Scientist: The target is a bacterial DNA starvation/stationary phase protection protein: MKTNIGIPYQDLEEVATILNKLLADEYVLKTKIQNAHWNITGVSSFELHKFFESQYETIDHSIDEIAERIRSLGHFAIGSMRDFLAVTNMVEEKHDFANPAQIIQSLLNDHEIIIRVIRNEIIPIAEKYKDLGTADFVTSLMQKHEKMAWMLRAFIS

The starting minibinder, 65 residues long, is: SDDELDDAFRRAIRAWARFIDDVRRRARSGDDRRRRSRRAAREFTEAFEKRIDELYAEYLRRQRQ

Co-folded model of the target and the binder:
């Protein structure tokens, strides 16, 4: 279904494409945090178990918001693991679940990747096409990731 | 200092995690305890989130200096 929201179809397609890439990154990161939540062991595992749960719940809500934004632009969200893995910047790693510092550092790096992608790639494209709604939306999302990164950094500082 | 903010954050996380564990232990004891425990957990989690927001706001203020 075609939209008539003051932005050309081809421009909206480019915005939707980069938002779908972000959606993939968020979904893979959620899965990595869930993996840590399920499997972490060791002295601080109780606190980290709860902490990781809080983070992947935040990301899960953001996933839904990204998909809804893509739909509001008149495009379809991708929605299969195959499609996510085909476009994501995230790298899945094996971890020693008794080594929370390694896991926390890996998750921190992932949040920072998403922050840089939003700042350096998504916001400039949204602004170029005068899609200020998308720019505002992803700026809010970037700030959530900055806060989550700050919290992770505090555990390994 | 940044060390003080990190310590305050870690203390808040630890307090929240201990309280939630205590709530779960109490909830295993019966229906009335489960209802009170769920309400208490929700209220404490809201207070915890408010405290984290305050700490993060202070962190951001220090970054602007």
């Amino acid at each position: 279904m075609k939209t008539n929201i003051g932005i050309p179809y081809q421009d909206l397609e480019e915005v939707a494409t980069i938002l779908n890439k972000l959606l993939a990154d968020e979904y893979v990161l959620k899965t990595k945090i869930q993996n840590a939540h399920w499997n972490i062991t060791g002295v601080s595992s109780f606190e980290l178990h709860k902490f990781f749960e809080s983070q992947y719940e935040t990301i899960d809500h953001s996933i839904d918001e990204i998909a809804e934004r893509i739909r509001s632009l008149g495009h379809f969200a991708i929605g299969s693991m195959r499609d996510f893995l085909a476009v994501t910047n995230m790298v899945e790693e094996k971890h020693d679940f008794a080594n929370p510092a390694q896991i926390i550092q890996s998750l921190l790096n992932d949040h920072e990747i998403i922050i840089r992608v939003i700042r350096n790639e998504i916001i400039p494209i949204a602004e170029k096409y005068k899609d200020l709604g998308t720019a505002d939306f992803v700026t809010s999302l970037m700030q959530k990731h900055e806060k989550m990164a700050w919290m992770l950094r505090a555990f390994i500082s | 200092s940044d060390d003080e903010l990190d310590d305050a954050f870690r203390r808040a996380i630890r307090a929240w995690a201990r309280f939630i564990d205590d709530v779960r232990r109490r909830a295993r004891s019966g229906d009335d305890r489960r209802r009170r425990s769920r309400r208490a957990a929700r209220e404490f989690t809201e207070a915890f989130e408010k405290r984290i927001d305050e700490l993060y706001a202070e962190y951001l203020r220090r970054q602007r200096q």

Where do they meet?

Colleague: On a mostly helical target surface, where nonpolar Phe46, Phe51, Trp150, Met151, Ala154 and Phe155 lie among charged Glu47, Lys50 and Lys147. The binder's first helix crosses it from Asp6 to Arg24, and its second contributes Asp53, Tyr56 and Tyr59. The structures and every change in binding are predictions, not measurements. Each trial mutates the incumbent, the best binder so far, and is compared with it.

Scientist: How's binding affected by Ala17Gln/Tyr56Phe?

Colleague: Negatively, in the prediction, so the starting design stays. Binder Ala17 originally rests against target Phe46 and Glu47, and Tyr56 against target Lys147 and Trp150. The variant can't be placed reliably, and the effects of added bulk and a missing hydroxyl can't be separated.

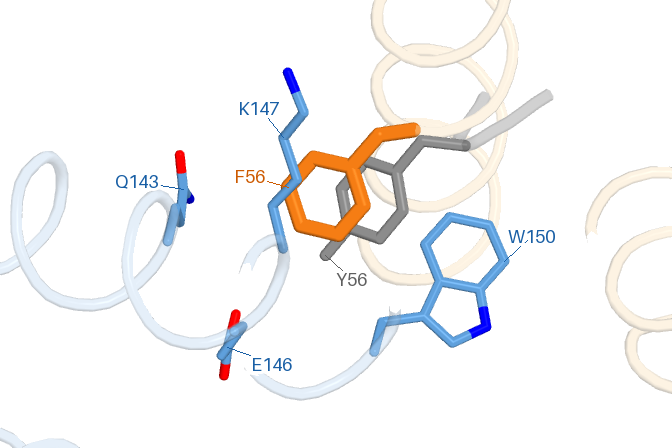
Tyr56Phe near target Gln143, Glu146, Lys147 and Trp150, with the old side chain gray, the new one orange and target residues blue. Each close-up shows one of several predicted models, with close polar atoms joined by dashes; only those that persist from model to model count as bonds in the text.

Scientist: If the Phe19Ala variant were made, would it lose grip on the target?

Colleague: No, its predicted grip tightens, and it becomes the incumbent. Neither side chain at this first-helix position keeps in touch with the target. Elsewhere, binder Phe9 gains target Phe51 and binder Leu55 gains target Trp150, so removing the ring may let the helices settle differently.

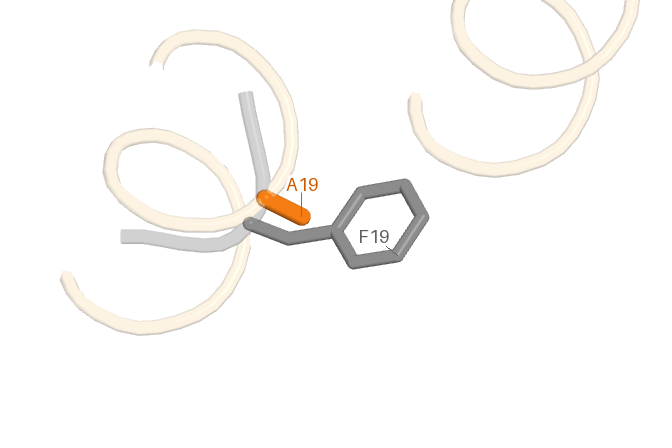
Phe19Ala, with no target residue near enough to draw.

Scientist: Good or bad for binding: Arg10Tyr/Asp53Thr?

Colleague: Bad, as modelled, and the pair is dropped. In the incumbent, Arg10 hydrogen-bonds to the backbone of target Ala154, and Asp53 forms a salt bridge with target Lys147. Losing either could matter, but the variant's placement is uncertain.

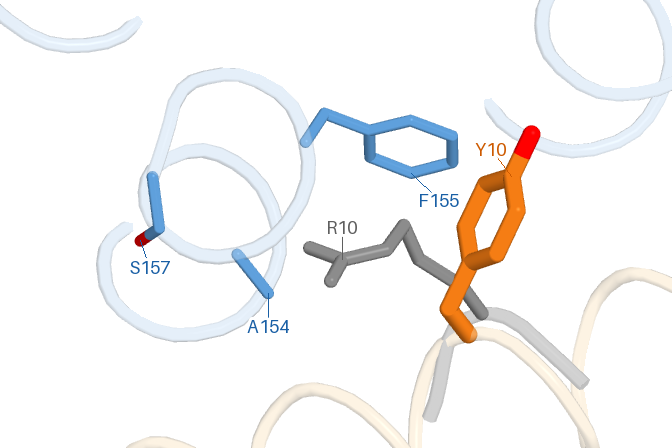
Arg10Tyr beside target Ala154, Phe155 and Ser157.

Scientist: How's binding affected by Ala17Tyr?

Colleague: Negatively, by prediction, so alanine stays. Its methyl group nestles against target Phe46, Glu47 and Lys50. A tyrosine ring may crowd that spot, though there's no dependable bound structure to confirm it.

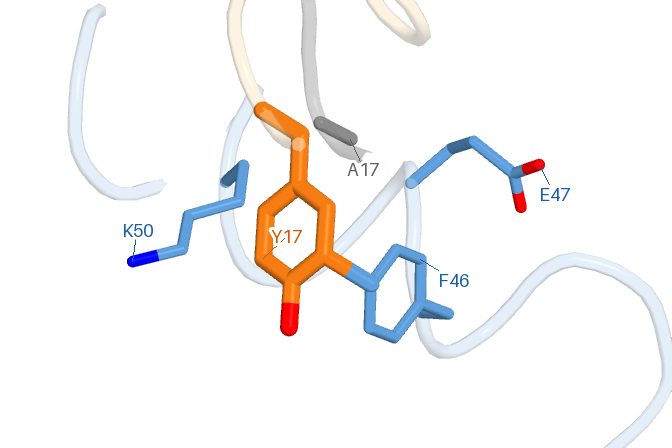
Ala17Tyr beside target Phe46, Glu47 and Lys50.

Scientist: Would an Ile52Val variant lose grip?

Colleague: No, its grip is expected to tighten, and Val52 is carried forward. This second-helix residue sheds one carbon, and only grazes target Lys147, Trp150 and Met151 before and after. The contacts don't explain the gain.

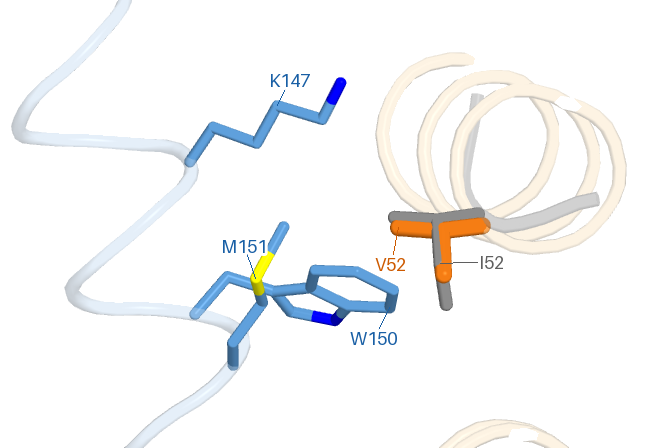
Ile52Val near target Lys147, Trp150 and Met151.

Scientist: Good or bad for binding: Tyr59Leu?

Colleague: Bad, in the prediction, so the incumbent stands. Both side chains lean on target Trp150, but binder Ile13 loses contact with target Glu47. A flat ring may suit the tryptophan better than a branched chain does.

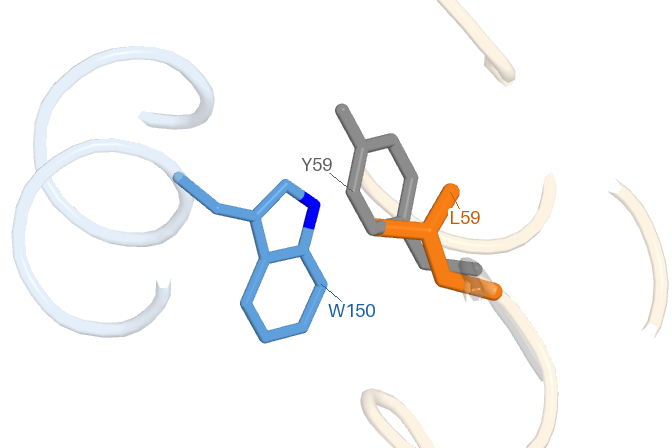
Tyr59Leu beside target Trp150.

Scientist: How's binding affected by Tyr56Thr?

Colleague: Very negatively, as computed, and tyrosine stays. It lies against target Lys147 and Trp150, whereas the variant finds no convincing placement. Threonine is probably too short to cover the lysine's hydrocarbon stem and the tryptophan's ring.

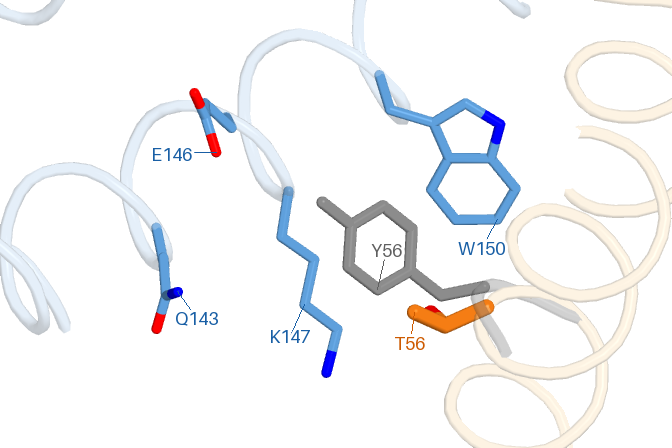
Tyr56Thr, overlaid on the earlier design's pose, near target Gln143, Glu146, Lys147 and Trp150.

Scientist: If Phe9Tyr/Tyr56Leu were made, would it lose grip?

Colleague: Yes, its predicted grip loosens greatly, so neither mutation is kept. Binder Phe9 sits among target Phe51, Met151, Ala154 and Phe155, a greasy setting where burying a hydroxyl could be costly. Leu56 also removes the ring beside target Lys147 and Trp150. Either could be responsible, and the bound arrangement is unresolved.

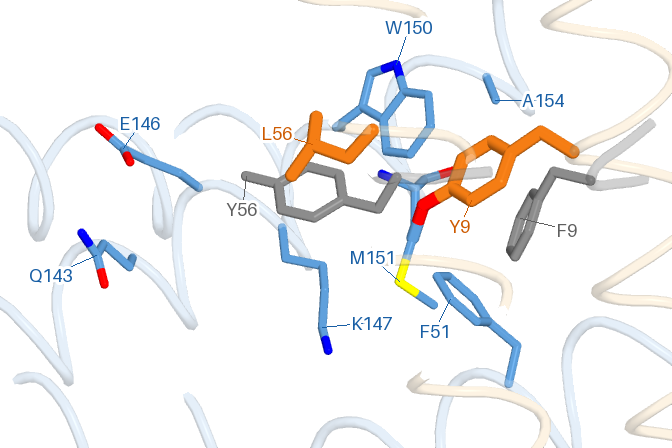
Phe9Tyr/Tyr56Leu amid target residues including Phe51, Lys147, Trp150, Met151 and Ala154.

Scientist: Good or bad for binding: Asp6Phe/Tyr59His?

Colleague: Good, by prediction, and both join the incumbent. Asp6 touches target Ala154 and hydrogen-bonds to Ser157; Phe6 gives up that bond but spreads across target Trp150, Arg153, Ala154 and Ser157. His59 keeps a ring against target Trp150 and adds a hydrogen bond to it. Broader packing and the new bond may both help, but this trial can't divide the credit.

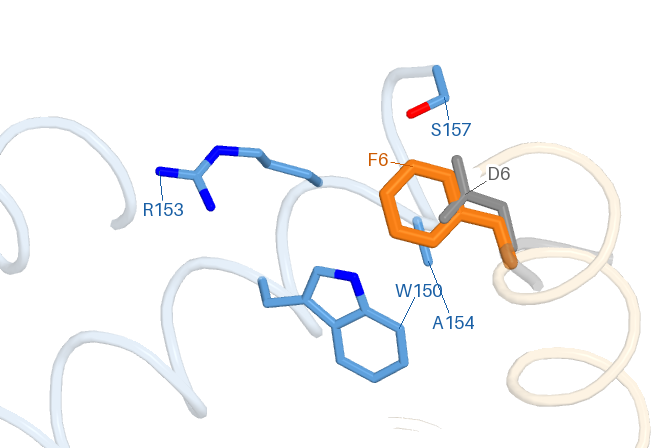
Asp6Phe beside target Trp150, Arg153, Ala154 and Ser157.

Scientist: How's binding affected by Ile20Met?

Colleague: It isn't, really, as modelled, so Ile20 stays. Methionine settles against target Lys50, which isoleucine only brushes, and binder Arg24 is no longer near that lysine's like charge. Both changes look helpful, yet bring no clear gain.

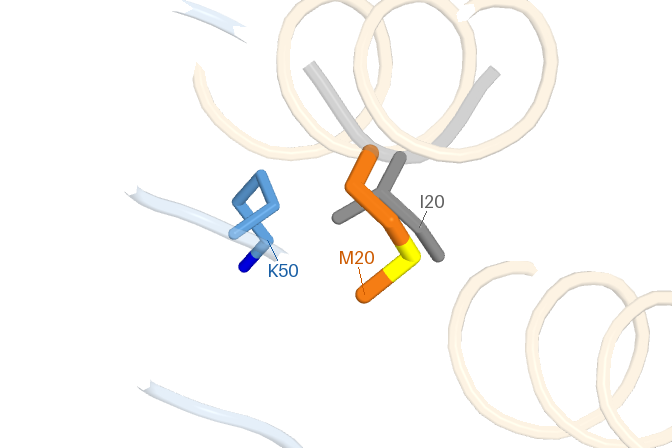
Ile20Met beside target Lys50.

Scientist: Would an Arg10Ser/Arg24Val variant lose grip?

Colleague: Yes, its computed grip loosens sharply, and it's discarded. Ser10 loses the bond to the backbone of target Ala154. Val24 escapes the repulsion from target Lys50 but forfeits arginine's salt bridge with target Glu53. Binder Phe6 and Ile13 also lose target Arg153 and Glu47, respectively, so no single loss can be blamed.

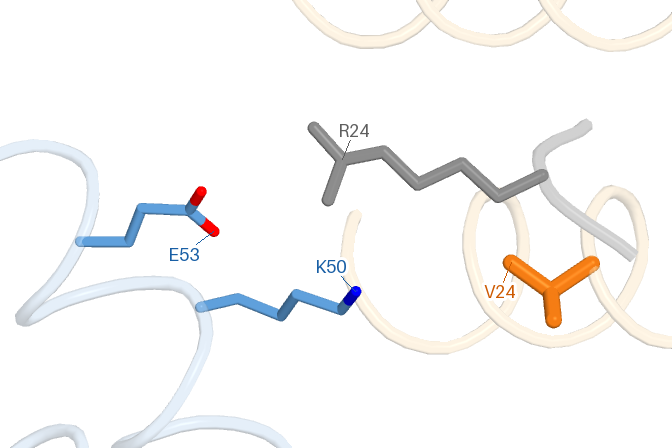
Arg24Val near target Lys50 and Glu53.

Scientist: Good or bad for binding: Val52Tyr?

Colleague: Very bad, in the prediction, so valine remains. It touches target Met151, while tyrosine also reaches Trp150 and Lys147, hydrogen-bonding to the latter's backbone. Binder Leu5 gains target Trp150, and binder Arg14 pairs with target Glu47. These extra contacts don't explain the loss; perhaps the large ring strains the fit between helices.

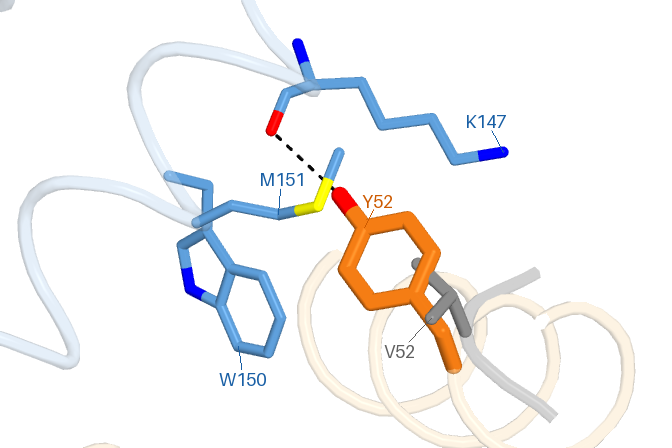
Val52Tyr beside target Lys147, Trp150 and Met151.

Scientist: How's binding affected by Asp53Ala?

Colleague: Hardly at all, by prediction, and the incumbent holds. The salt bridge to target Lys147 disappears, while one forms between binder Arg14 and target Glu47. Either the original contributes little or the new one compensates.

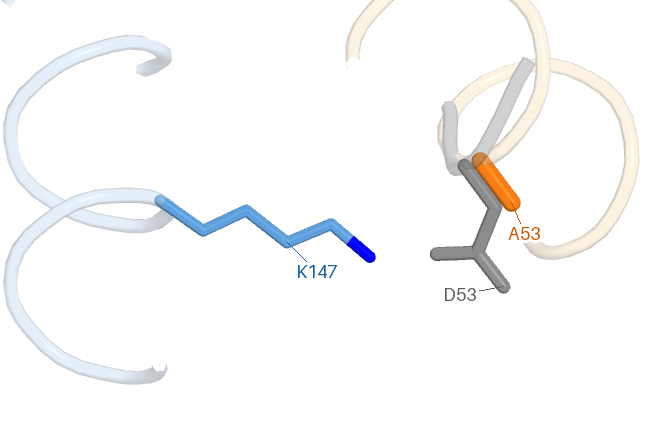
Asp53Ala near target Lys147.

Scientist: If Phe6Tyr/Arg18Leu were made, would it lose grip?

Colleague: No, its predicted grip stays about the same, and neither mutation is adopted. Tyr6 covers the same target residues as phenylalanine, and Leu18 rests on target Phe46 as arginine does. Preserved packing plausibly accounts for the tie.

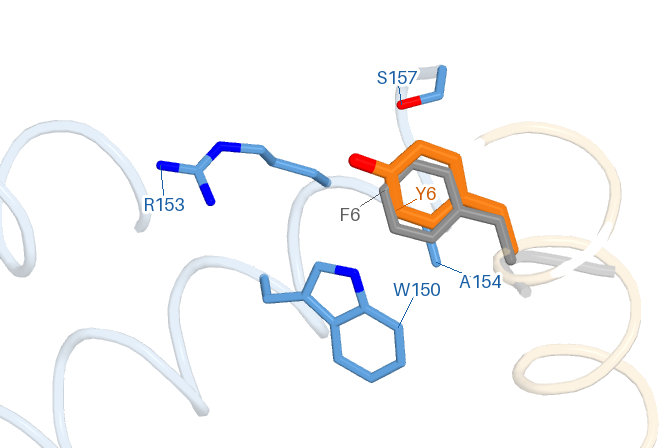
Phe6Tyr beside target Trp150, Arg153, Ala154 and Ser157.

Scientist: Good or bad for binding: Leu5Met/Phe6Met?

Colleague: Very bad, as computed, so both are dropped. Position 5 only skims target Trp150 either way, and Met6 loses target Ser157. Binder Phe9 and Val52 also part from target Phe155 and Met151, respectively. The ring at 6 may help seat the binder, though its effect isn't isolated.

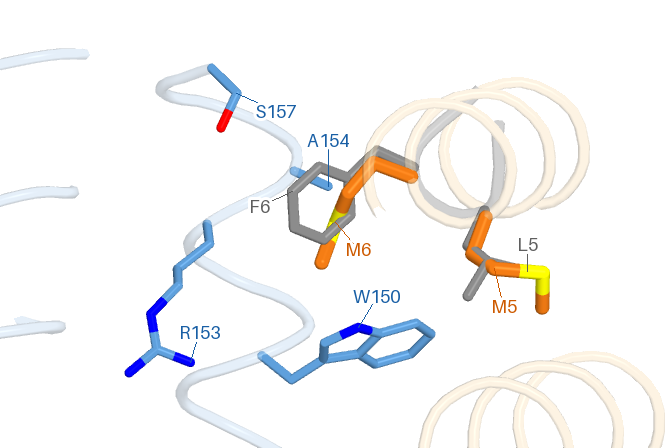
Leu5Met/Phe6Met near target Trp150, Arg153, Ala154 and Ser157.

Scientist: How's binding affected by Tyr56Glu?

Colleague: Very negatively, as modelled, and Tyr56 stays. Glutamate could in principle pair with target Lys147, but no trustworthy bound arrangement emerges. As with threonine, the likely cost is losing a broad ring against target Lys147 and Trp150.

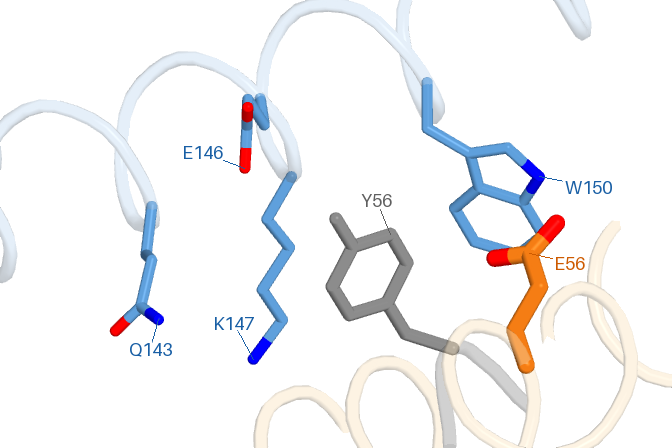
Tyr56Glu, overlaid on the earlier design's pose, near target Gln143, Glu146, Lys147 and Trp150.

Scientist: Would an Asp53Tyr variant lose grip?

Colleague: Yes, its grip is expected to loosen, so aspartate remains. Tyrosine loses the bridge to target Lys147 and finds no lasting partner. Alanine loses that bridge without penalty, so the trouble may be tyrosine's bulk or the lack of a compensating contact.

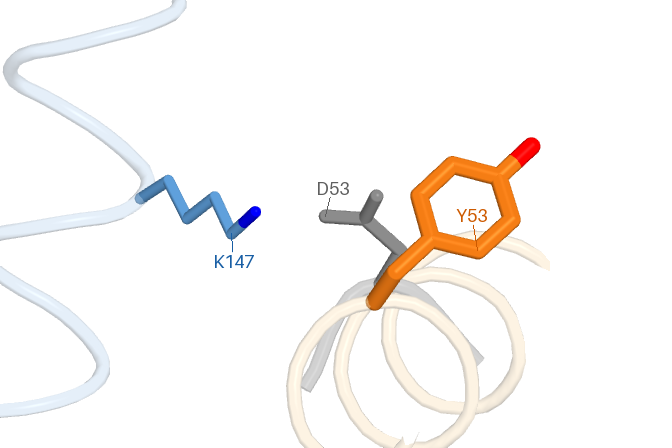
Asp53Tyr near target Lys147.

Scientist: Good or bad for binding: Phe6Leu/Ala17Trp?

Colleague: Very bad, by prediction, leaving the incumbent in place. Leu6 keeps target Trp150 and Ala154 but loses Arg153 and Ser157. Trp17 keeps target Phe46 and Glu47 but loses Lys50. Binder Phe9 separates from target Phe51 and Phe155, and binder Ile13 from Phe51, suggesting that one or both mutations unseat the first helix.

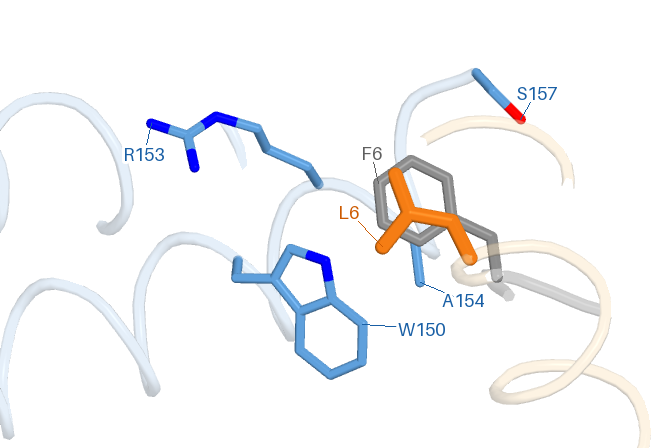
Phe6Leu beside target Trp150, Arg153, Ala154 and Ser157.

Scientist: How's binding affected by Ile13Leu/Arg24Glu?

Colleague: Positively, in the prediction, and both are kept. Leu13 retains isoleucine's contacts with target Glu47, Phe51 and Phe155, while binder Arg10 gains Phe155. Glu24 gives up the bridge to target Glu53 but turns repulsion from target Lys50 into a salt bridge. That charge reversal is a plausible cause, though leucine's shape may contribute too.

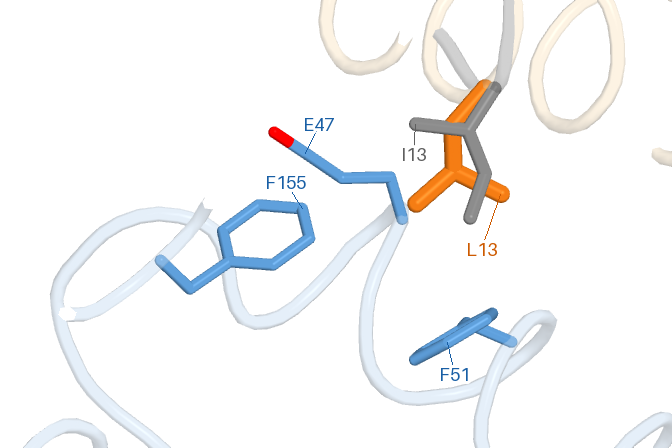
Ile13Leu beside target Glu47, Phe51 and Phe155.

Scientist: Which design is best overall?

Colleague: The one carrying Asp6Phe/Ile13Leu/Phe19Ala/Arg24Glu/Ile52Val/Tyr59His. It's predicted to bind far better than the start, with a confidently modelled interface. Its sequence is: SDDELFDAFRRALRAWARAIDDVERRARSGDDRRRRSRRAAREFTEAFEKRVDELYAEHLRRQRQ

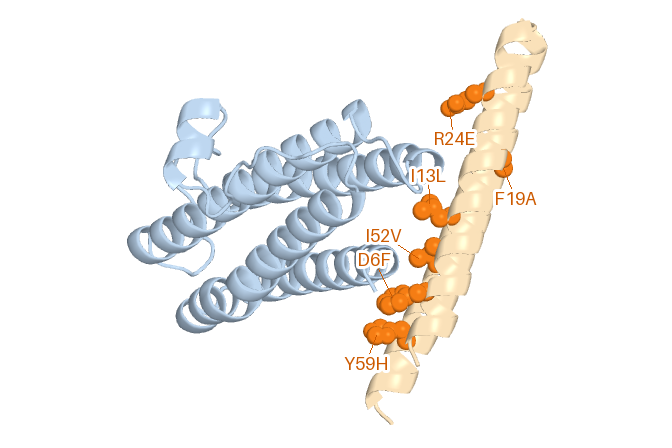
The whole final complex, with the target pale blue, the binder pale orange and side chains that differ from the start as orange spheres.

Scientist: So what does this target want from a binder?

Colleague: The predictions favor rings around target Trp150: phenylalanine or perhaps tyrosine at binder position 6, tyrosine at 56 and a hydrogen-bonding histidine at 59. The case for Tyr56 is clearest, since support for Phe6 and His59 comes from paired mutations. Binder Phe9 and Leu13 supply nonpolar cover for target Phe51 and Phe155.

Among polar contacts, the favored design has Arg10 reaching the backbone of target Ala154, and Glu24 facing target Lys50. Binder Arg14 and Asp53 pair with target Glu47 and Lys147, though the Asp53 bridge appears dispensable.

The predictions also favor small side chains in places: alanine at binder position 17, valine at 52 and, away from the interface, alanine at 19. They argue against bulk at 17, tyrosine at 52 or 53, and removing the rings around target Trp150. Extra contacts alone don't guarantee better predicted binding.